# Design review: an antibody Fv against an MTH1187 family thiamine-binding protein

The binder covers a surface formed by two helices, an adjoining loop and nearby strand residues on a bacterial thiamine-binding protein of the MTH1187 family. Acidic side chains and arginines lie among nonpolar ones here, offering both polar partners and places to pack.

Target sequence: MKAVAEIQIIPIGSGTSVRPWVRRAQAIIAASDLVVQEHSFGTNVEGELETVFRVLREIHETLHAEGVVRLSSAIKIGTRTDKSPDLASKLRE

Starting Fv: VH: EVKLLESGPGLVAPSESLSITCTISGFSLTSYNVSWIRQPPGKGLEWLGVIKTDGSTKFNSLFKSRLSITRDNSKSQVFLEMDSLQTDDTAMYYCAKMGISSTDGYWGQGTSVTVSS VL: EIVMTQSPKFMSTSIGDRVNITCKATQNNGTFATWYQQKPGQSPQALIFLSTRRHTGVPARFTGSGSGTDFTLTINNVKSEDLADYFCLQVYNSISTFGSGTKLEIK

Predicted complex (target, then binder):
């Protein structure tokens, strides 16, 4: 099942430390099989729904393994069954 | 259970073409990339190329002119074609589910290809 | 484009020792290292993904570290079954680049 999503990663207690954690999460997304479009408040992705959730889990587990203390994420996911979603069609709605 | 199995010709004459089939189970070709890797006798691993979930391909630039990777999603099969083989193309050929996830890093057992004159 | 320079090429060690194997990428693309073990006559087996994460079933004596361009696989308390070739891998924009490999022998 194809999906489009917006992933925003929010390190908590972050002050001056936020940008390195956000860049690390973006690197995990970029290394995945998802089609990626980055923007200033998050990252838009297109791909298999299972892959979107798998990447989100890998972000949390890896950043905690690397020392982040609290990590929150905000995600918006869209799916449909009448045609394949893509990032370009989302923008025209 | 993730499984990959290569099936190839074993012996190829010089200047002929190689065709190898990778049959997969335990995952969907629309959800995960599949890569091809070879290992010449006594040497390291050499990445050949990948077919991505959308069916697009990328190749090692050293081999790009000689390689084709295709798939049949309904049969869970990926196909490697390589043209104009020479004796230095003798190697073990692998297909693999490679990526950044805990569910990646699975390789077939490989198929031996000998190019002999 | 990216070259993974792996060292050492060959290492002879004793049971119980600590071993470090390094990979350096020619460019810092913000990427990760994957580590594989290949025992004689076998296909590669995954050890570490995303530079630091152990695959399921991999003993805790295998650890991965590093970021940027420098990555390390550490084997603590080497055992006889660790006789193998070890390879690093980087994947960037769906292109995979292997290190040249390290042969580990046990004295």
């Amino acid at each position: 099942m194809k999906a489009v999503a917006e992933i925003q990663i929010i390190p908590i207690g972050s002050g001056t430390s936020v940008r390195p954690w956000v860049r690390r999460a973006q690197a995990i997304i970029a290394a995945s099989d998802l089609v990626v479009q980055e923007h200033s408040f998050g990252t838009n992705v297109e791909g298999e729904l299972e892959t979107v959730f798998r990447v989100l889990r890998e972000i949390h587990e890896t950043l905690h393994a690397e020392g982040v203390v609290r990590l929150s994420s905000a995600i918006k996911i869209g799916t449909r069954t009448d045609k394949s979603p893509d990032l370009a069609s989302k923008l025209r709605e | 259970e993730v499984k990959l199995l290569e099936s190839g010709p074993g012996l190829v004459a010089p200047s002929e073409s190689l065709s190898i089939t990778c049959t997969i189970s335990g995952f969907s070709l629309t959800s995960y990339n599949v890569s091809w890797i070879r290992q010449p006798p006594g040497k390291g691993l050499e990445w050949l190329g990948v077919i991505k979930t959308d069916g697009s391909t990328k190749f090692n630039s050293l081999f790009k002119s000689r390689l084709s990777i295709t798939r049949d999603n309904s049969k869970s099969q990926v196909f490697l074609e390589m043209d104009s083989l020479q004796t230095d193309d003798t190697a073990m050929y692998y297909c693999a589910k490679m990526g950044i996830s805990s569910t990646d890093g699975y390789w077939g057992q490989g198929t031996s290809v000998t190019v002999s004159s | 484009e990216i070259v993974m320079t792996q060292s050492p090429k060959f290492m002879s060690t004793s049971i119980g020792d600590r071993v470090n194997i390094t990979c350096k990428a020619t460019q810092n693309n913000g990427t990760f290292a994957t580590w594989y073990q290949q025992k004689p006559g076998q296909s590669p087996q995954a050890l570490i993904f995303l530079s630091t994460r152990r695959h399921t079933g991999v003993p805790a004596r295998f650890t991965g570290s590093g970021s940027g361009t420098d990555f390390t696989l550490t084997i603590n308390n080497v055992k006889s079954e660790d006789l193998a070739d070890y390879f690093c891998l980087q994947v960037y924009n769906s292109i995979s680049t292997f290190g040249s490999g390290t042969k580990l022998e046990i004295k």

All structures and binding effects described here are computed, and however plausible, none has been measured. Numbering runs sequentially along each chain, not by an antibody scheme. Binder residues are marked heavy-chain or light-chain, and unmarked residues belong to the target.

## 1. Light-chain R53L

Light-chain R53, in CDR-L2, forms salt bridges with E58 and E61 and a hydrogen bond to T62. In the R53L variant, the predicted interaction with the target is weakened. No reliable pose emerges, but leucine can supply neither the charge nor the hydrogen bond, which probably matters beside this acidic helix. The starting design remains the parent.

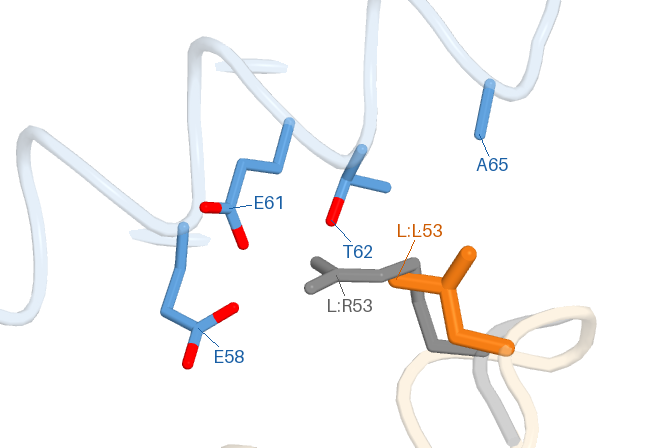
Light-chain R53L is laid onto the parent's pose, with the old side chain gray, the new one orange, and target E58, E61, T62 and A65 blue. These views use one predicted model apiece and draw its polar contacts as dashes; the text goes by what most predictions agree on, which may be fewer bonds.

## 2. Heavy-chain S31N

Heavy-chain S31, in CDR-H1, rests against the strand residue E48. The S31N variant is predicted to bind more strongly and becomes the parent.

Asparagine keeps the packing and adds a hydrogen bond to E48, probably because its amide reaches farther than a serine hydroxyl. Other adjustments may contribute: heavy-chain Y32 and T53 gain contact with D33, although the salt bridge from light-chain R53 to E58 is among the contacts lost.

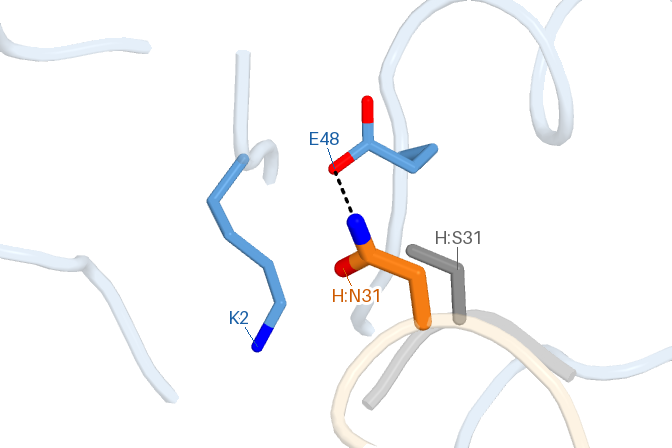
Heavy-chain S31N is shown with target K2 and E48, the old binder laid onto the new pose.

## 3. Heavy-chain T103P

Heavy-chain T103, in CDR-H3, packs against R54 and hydrogen-bonds to it. The computed binding outlook for T103P is negative, so the parent stays.

Proline only grazes R54, the pose shifts, and heavy-chain I100 and S101 lose their respective contacts with A31 and E58. Proline lacks the hydroxyl and restricts the backbone, which may pull its neighbours out of position.

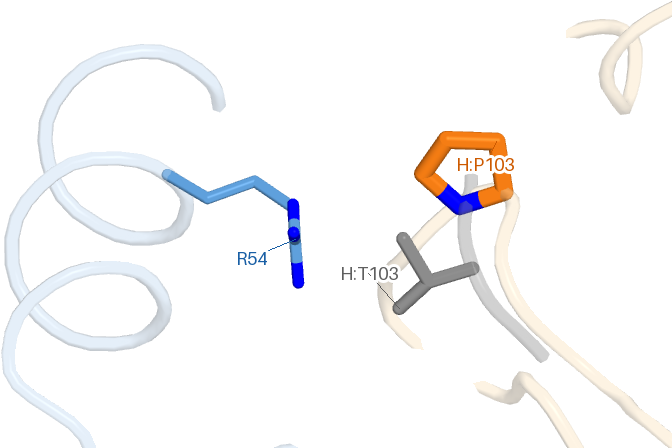
Heavy-chain T103P is shown beside target R54.

## 4. Heavy-chain K97N

Heavy-chain K97, at the base of CDR-H3, makes only glancing contact with D33. Bearing the K97N substitution, the binder is expected to bind the target far less strongly, and the change is dropped. The candidate cannot be placed with confidence. So faint a contact hardly explains the loss, though lysine may support the loop or offset nearby negative charge.

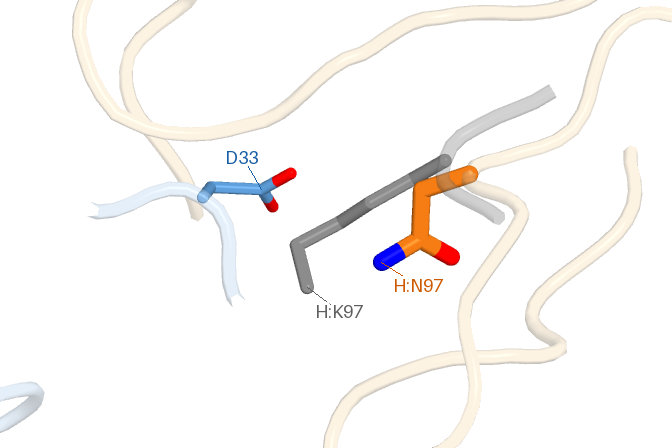
Heavy-chain K97N is shown beside target D33.

## 5. Light-chain V91S

Light-chain V91, in CDR-L3, just brushes A31. In the V91S variant, the modelled interaction is weakened, and valine is kept.

Serine finds no lasting target contact. Heavy-chain Y32 gains a hydrogen bond to T51, heavy-chain D54 leaves V35, and light-chain F32 trades T62 for A27. Valine's nonpolar bulk may help seat the surrounding side chains.

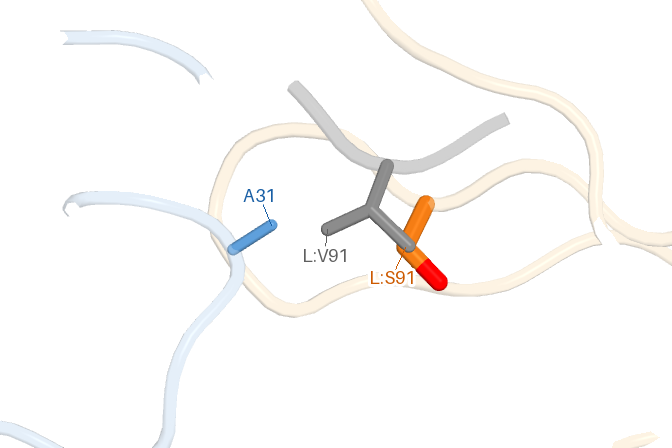
Light-chain V91S is shown beside target A31.

## 6. Heavy-chain D54E

Heavy-chain D54, in CDR-H2, lies against the strand residue V35. The D54E variant is predicted to bind about as strongly, and the parent is retained. Glutamate makes the same contact with the same charge, so its extra length appears to be tolerated without adding anything.

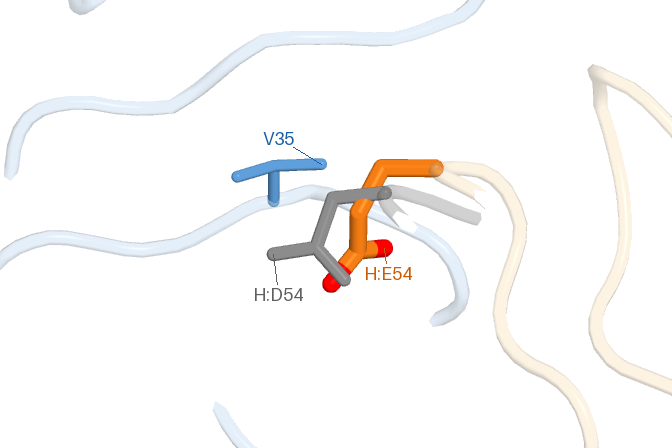
Heavy-chain D54E is shown beside target V35.

## 7. Heavy-chain S101H and T103N

In CDR-H3, heavy-chain S101 hydrogen-bonds to E58, while heavy-chain T103 packs against and hydrogen-bonds to R54. With S101H and T103N together, the computed binding outlook is positive, and both are carried forward.

Histidine hydrogen-bonds to the backbone of I28 and packs against I28, A31, S32 and E58. Asparagine keeps the packing with R54 but not the hydrogen bond. A polar ring spanning both helices is a plausible source of the gain, but neither change is tested alone, so the credit belongs to the pair.

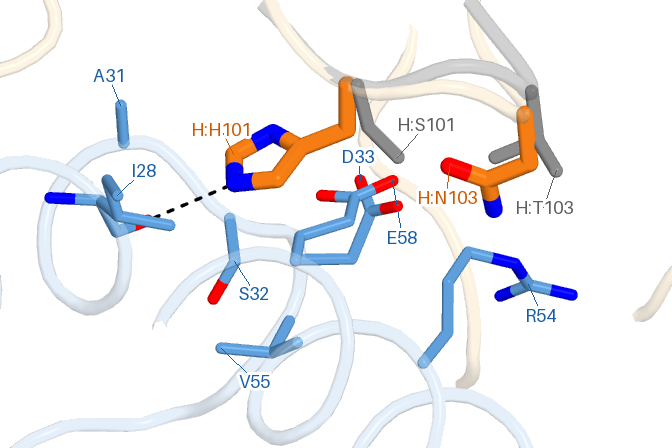
Heavy-chain S101H and T103N are shown among target I28, A31, S32, D33, R54, V55 and E58.

## 8. Heavy-chain N33I

Heavy-chain N33, in CDR-H1, sits against target D33 and hydrogen-bonds to it through its own backbone. Bearing N33I, the binder is expected to bind much less strongly, so the parent stands.

The Fv adopts a different pose, with isoleucine against E66. Although isoleucine could make the same backbone bond, its branched, nonpolar side chain probably fits poorly beside the target's carboxylate.

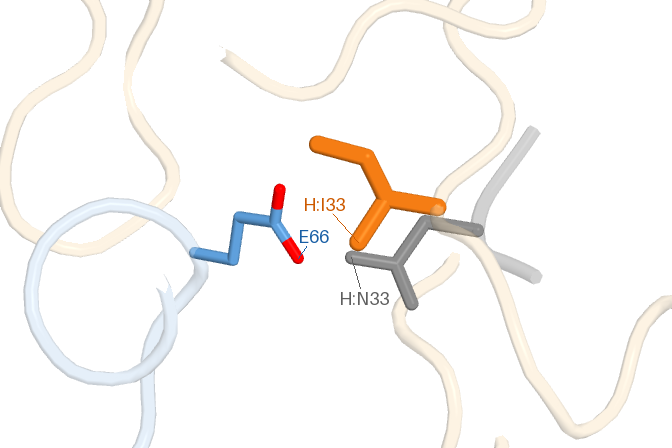
Heavy-chain N33I is shown with target E66, the old binder laid onto the new pose.

## 9. Heavy-chain K97N

In the current parent, heavy-chain K97 forms a salt bridge with D33. In this K97N variant, the predicted interaction is greatly weakened, and lysine stays.

Asparagine hydrogen-bonds to D33, but the pose shifts and heavy-chain T53 loses its hold on that residue. A neutral amide seems a poor substitute for lysine's charge and reach, which would fit the losses in both backgrounds.

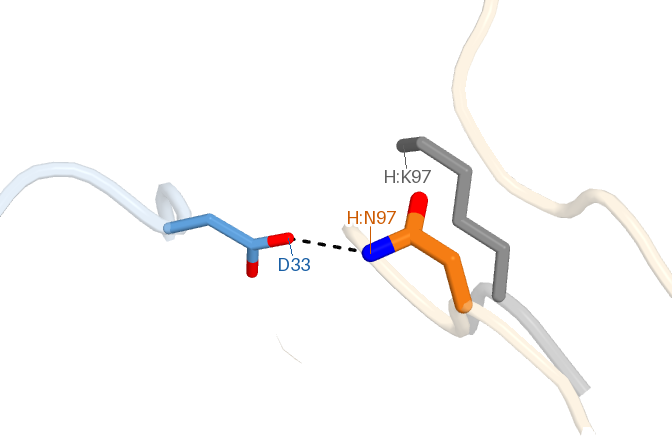
Heavy-chain K97N is shown next to target D33.

## 10. Heavy-chain T30I

Heavy-chain T30, in CDR-H1, hydrogen-bonds through its backbone to K2. The T30I variant is predicted to bind far less strongly and is set aside.

The binder docks differently, with the isoleucine backbone bonding to R24. The original backbone contact does not explain a side-chain preference, although threonine's hydroxyl may help maintain the loop's shape.

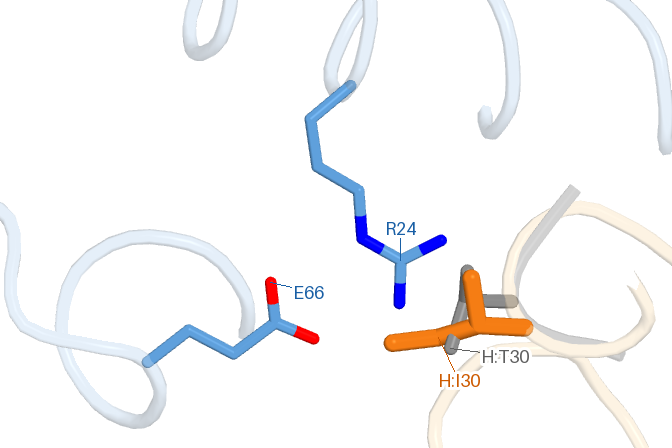
Heavy-chain T30I is shown with target R24 and E66, the old binder laid onto the new pose.

## 11. Light-chain T52I

Light-chain T52, in CDR-L2, has no consistent contact with the target. The modelled binding outlook for T52I is positive, and this candidate becomes the parent.

Isoleucine lightly touches T62 and A65, while light-chain F32 loses its packing against T62. Extra nonpolar surface near an alanine may help, though such faint contacts explain the gain only in part.

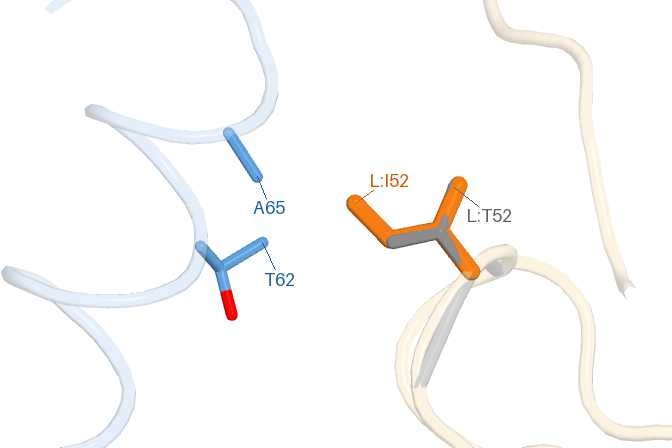
Light-chain T52I is shown beside target T62 and A65.

## 12. Light-chain F32V

Light-chain F32, in CDR-L1, packs against R24 and I28. Bearing F32V, the binder is expected to bind far less strongly, so phenylalanine is kept.

Valine scarcely reaches R24. Heavy-chain H101 exchanges its packing with I28 and A31 for contact with V55 and a hydrogen bond to E58, and light-chain R53 loses its bond to T62. The aromatic ring probably fills space that keeps neighbouring loops seated.

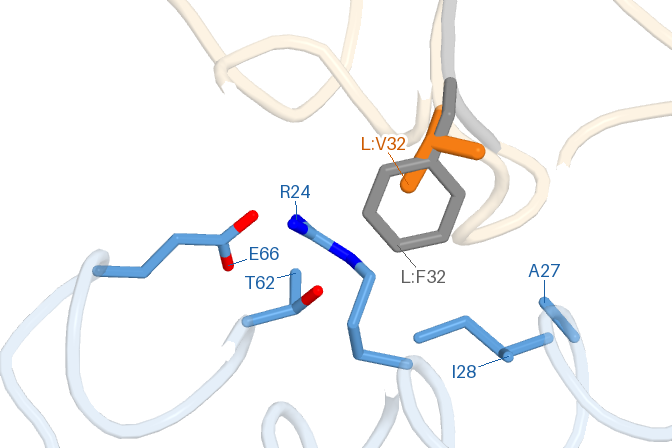
Light-chain F32V is shown among target R24, A27, I28, T62 and E66.

## 13. Light-chain G30Y

Light-chain G30, in CDR-L1, hydrogen-bonds to R24 through its backbone. In the G30Y variant, the predicted interaction is strengthened, and the change is carried forward.

Tyrosine preserves that bond and lies against P20, R23 and R24, while light-chain L50 gains contact with T62. The proline ring and long arginine side chains likely offer an aromatic ring a surface that glycine leaves uncovered.

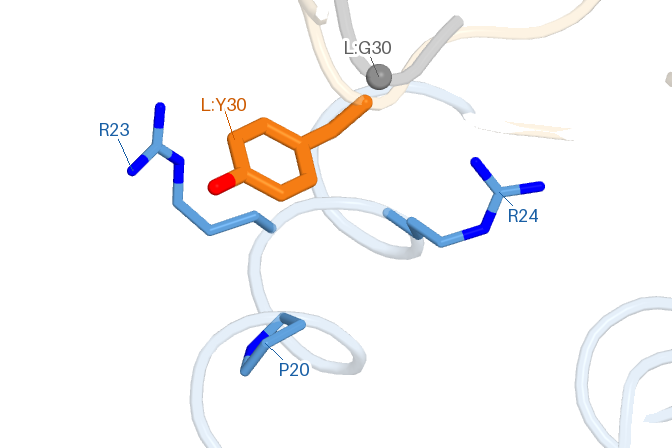
Light-chain G30Y is shown beside target P20, R23 and R24.

## 14. Light-chain F32V

With tyrosine now nearby, light-chain F32 contacts R24, I28 and T62. The F32V variant is again predicted to bind far less strongly, and the parent is unchanged.

Valine only skims R24 and T62. Heavy-chain H101 again loses packing with I28 and A31, and heavy-chain K97 loses its salt bridge to D33. The added tyrosine apparently cannot stand in for the phenylalanine.

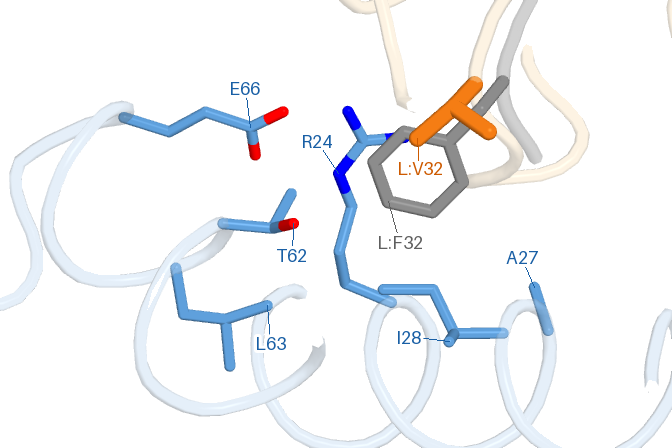
Light-chain F32V is shown among target R24, A27, I28, T62, L63 and E66.

## 15. Light-chain L50P and R53L

In CDR-L2, light-chain L50 packs against I28, E58 and T62, while light-chain R53 pairs with E61 and hydrogen-bonds to T62. For L50P with R53L, the computed binding outlook is strongly negative, and neither is kept.

In a different pose, proline contacts R24 and A27, and the new leucine meets R24 and E66. Losing the arginine probably contributes, as it does alone in candidate 1. Proline may also distort the loop, but its share is not isolated.

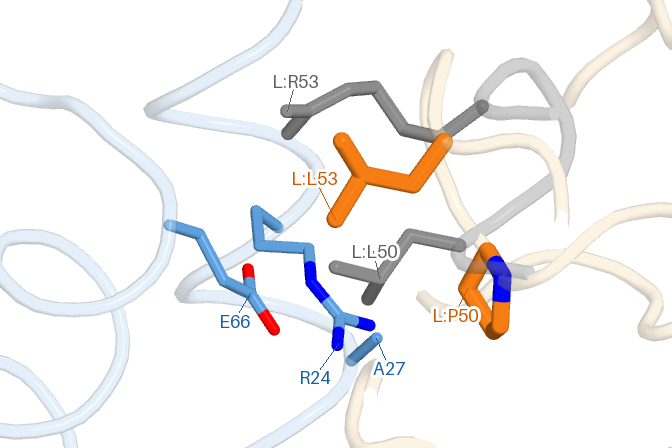
Light-chain L50P and R53L are shown with target R24, A27 and E66, the old binder laid onto the new pose.

## 16. Heavy-chain N103D

Heavy-chain N103, in CDR-H3, rests against R54. Bearing N103D, the binder is expected to bind with roughly unchanged strength, so asparagine stays. Aspartate keeps the packing and adds a salt bridge to R54, but it also sits near the negative D33. Attraction and repulsion may roughly cancel.

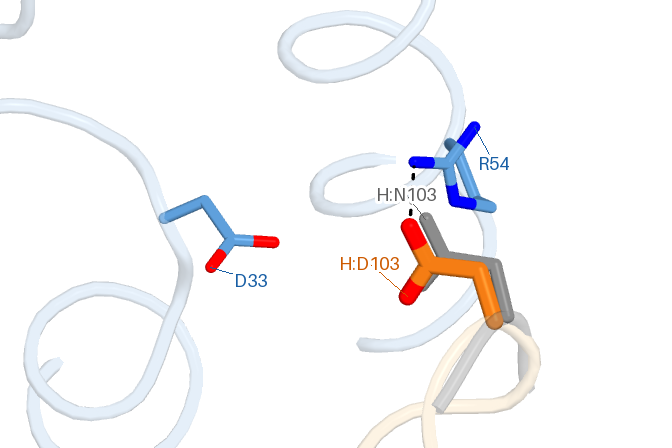
Heavy-chain N103D is shown beside target D33 and R54.

## 17. Heavy-chain D104F

Heavy-chain D104, in CDR-H3, lies close to the like-charged D33. In the D104F variant, the modelled interaction is greatly weakened, and the parent stands. There is no dependable pose to inspect. Removing an apparent repulsion may cost more than it saves if aspartate supports the loop, or the ring may simply be too large.

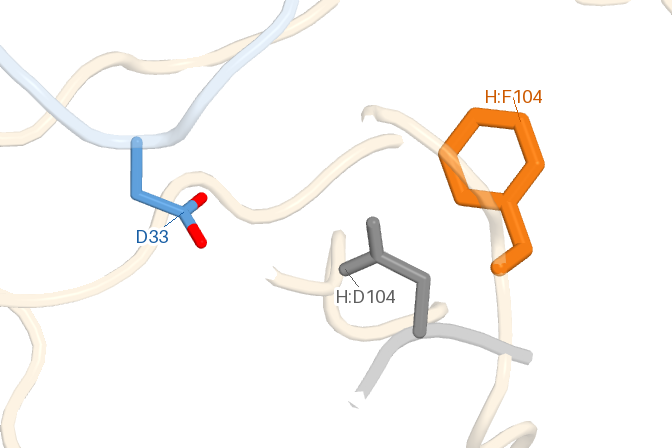
Heavy-chain D104F is laid onto the parent's pose beside target D33.

## 18. Heavy-chain D104I

This candidate replaces the same heavy-chain aspartate near D33 with isoleucine. The D104I variant is predicted to bind far less strongly and is not adopted. Its pose is also uncertain. Since aromatic and aliphatic replacements both fare badly, a structural need for aspartate seems likelier than ring size alone, though the target contacts do not establish this.

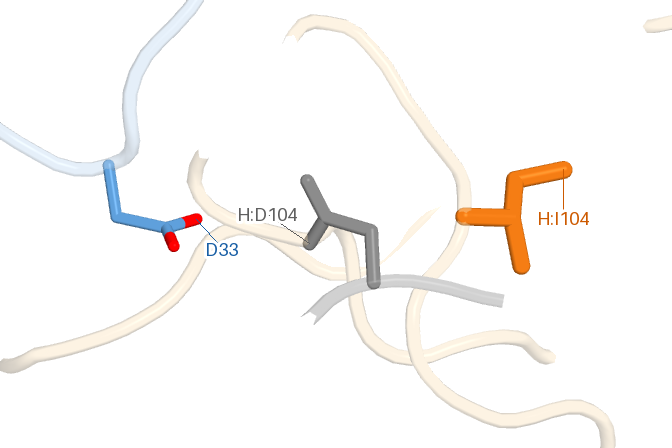
Heavy-chain D104I is laid onto the parent's pose beside target D33.

## The resulting design

Candidate 13 is the best overall, carrying heavy-chain S31N, S101H and T103N with light-chain G30Y and T52I. It is predicted to bind far better than the starting Fv, and its interface is modelled with confidence.

Final Fv: VH: EVKLLESGPGLVAPSESLSITCTISGFSLTNYNVSWIRQPPGKGLEWLGVIKTDGSTKFNSLFKSRLSITRDNSKSQVFLEMDSLQTDDTAMYYCAKMGIHSNDGYWGQGTSVTVSS VL: EIVMTQSPKFMSTSIGDRVNITCKATQNNYTFATWYQQKPGQSPQALIFLSIRRHTGVPARFTGSGSGTDFTLTINNVKSEDLADYFCLQVYNSISTFGSGTKLEIK

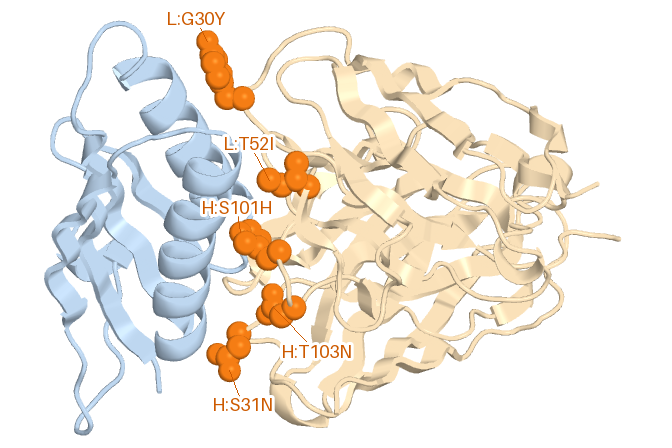
The whole complex is shown with the target pale blue, the binder pale orange, and side chains that differ from the start as orange spheres.

## What this target wants from a binder

Around D33 and E48, the predictions favor polar partners. Heavy-chain K97 supplies a positive charge to D33, heavy-chain N33 and T53 add hydrogen bonds, and the amide of heavy-chain N31 reaches E48.

Across the helices, they favor rings and nonpolar packing: light-chain Y30 over P20, R23 and R24, light-chain F32 and L50 against I28 and T62, light-chain V91 at A31, and light-chain I52 at A65. Heavy-chain H101, spanning the helices, is favored together with heavy-chain N103 beside R54. The glutamates take polar partners, with heavy-chain S102 bonding to E58 and light-chain R53 pairing with E61.

Glutamate at heavy-chain 54 and aspartate at heavy-chain 103 are tolerated without predicted benefit. The predictions disfavor shrinking light-chain F32 or V91, removing the charge of heavy-chain K97 or light-chain R53, and placing proline at heavy-chain 103. They also argue against hydrophobic replacements at heavy-chain 30, 33 and 104, even where the existing residue bonds only through its backbone or seems to face a repulsive charge.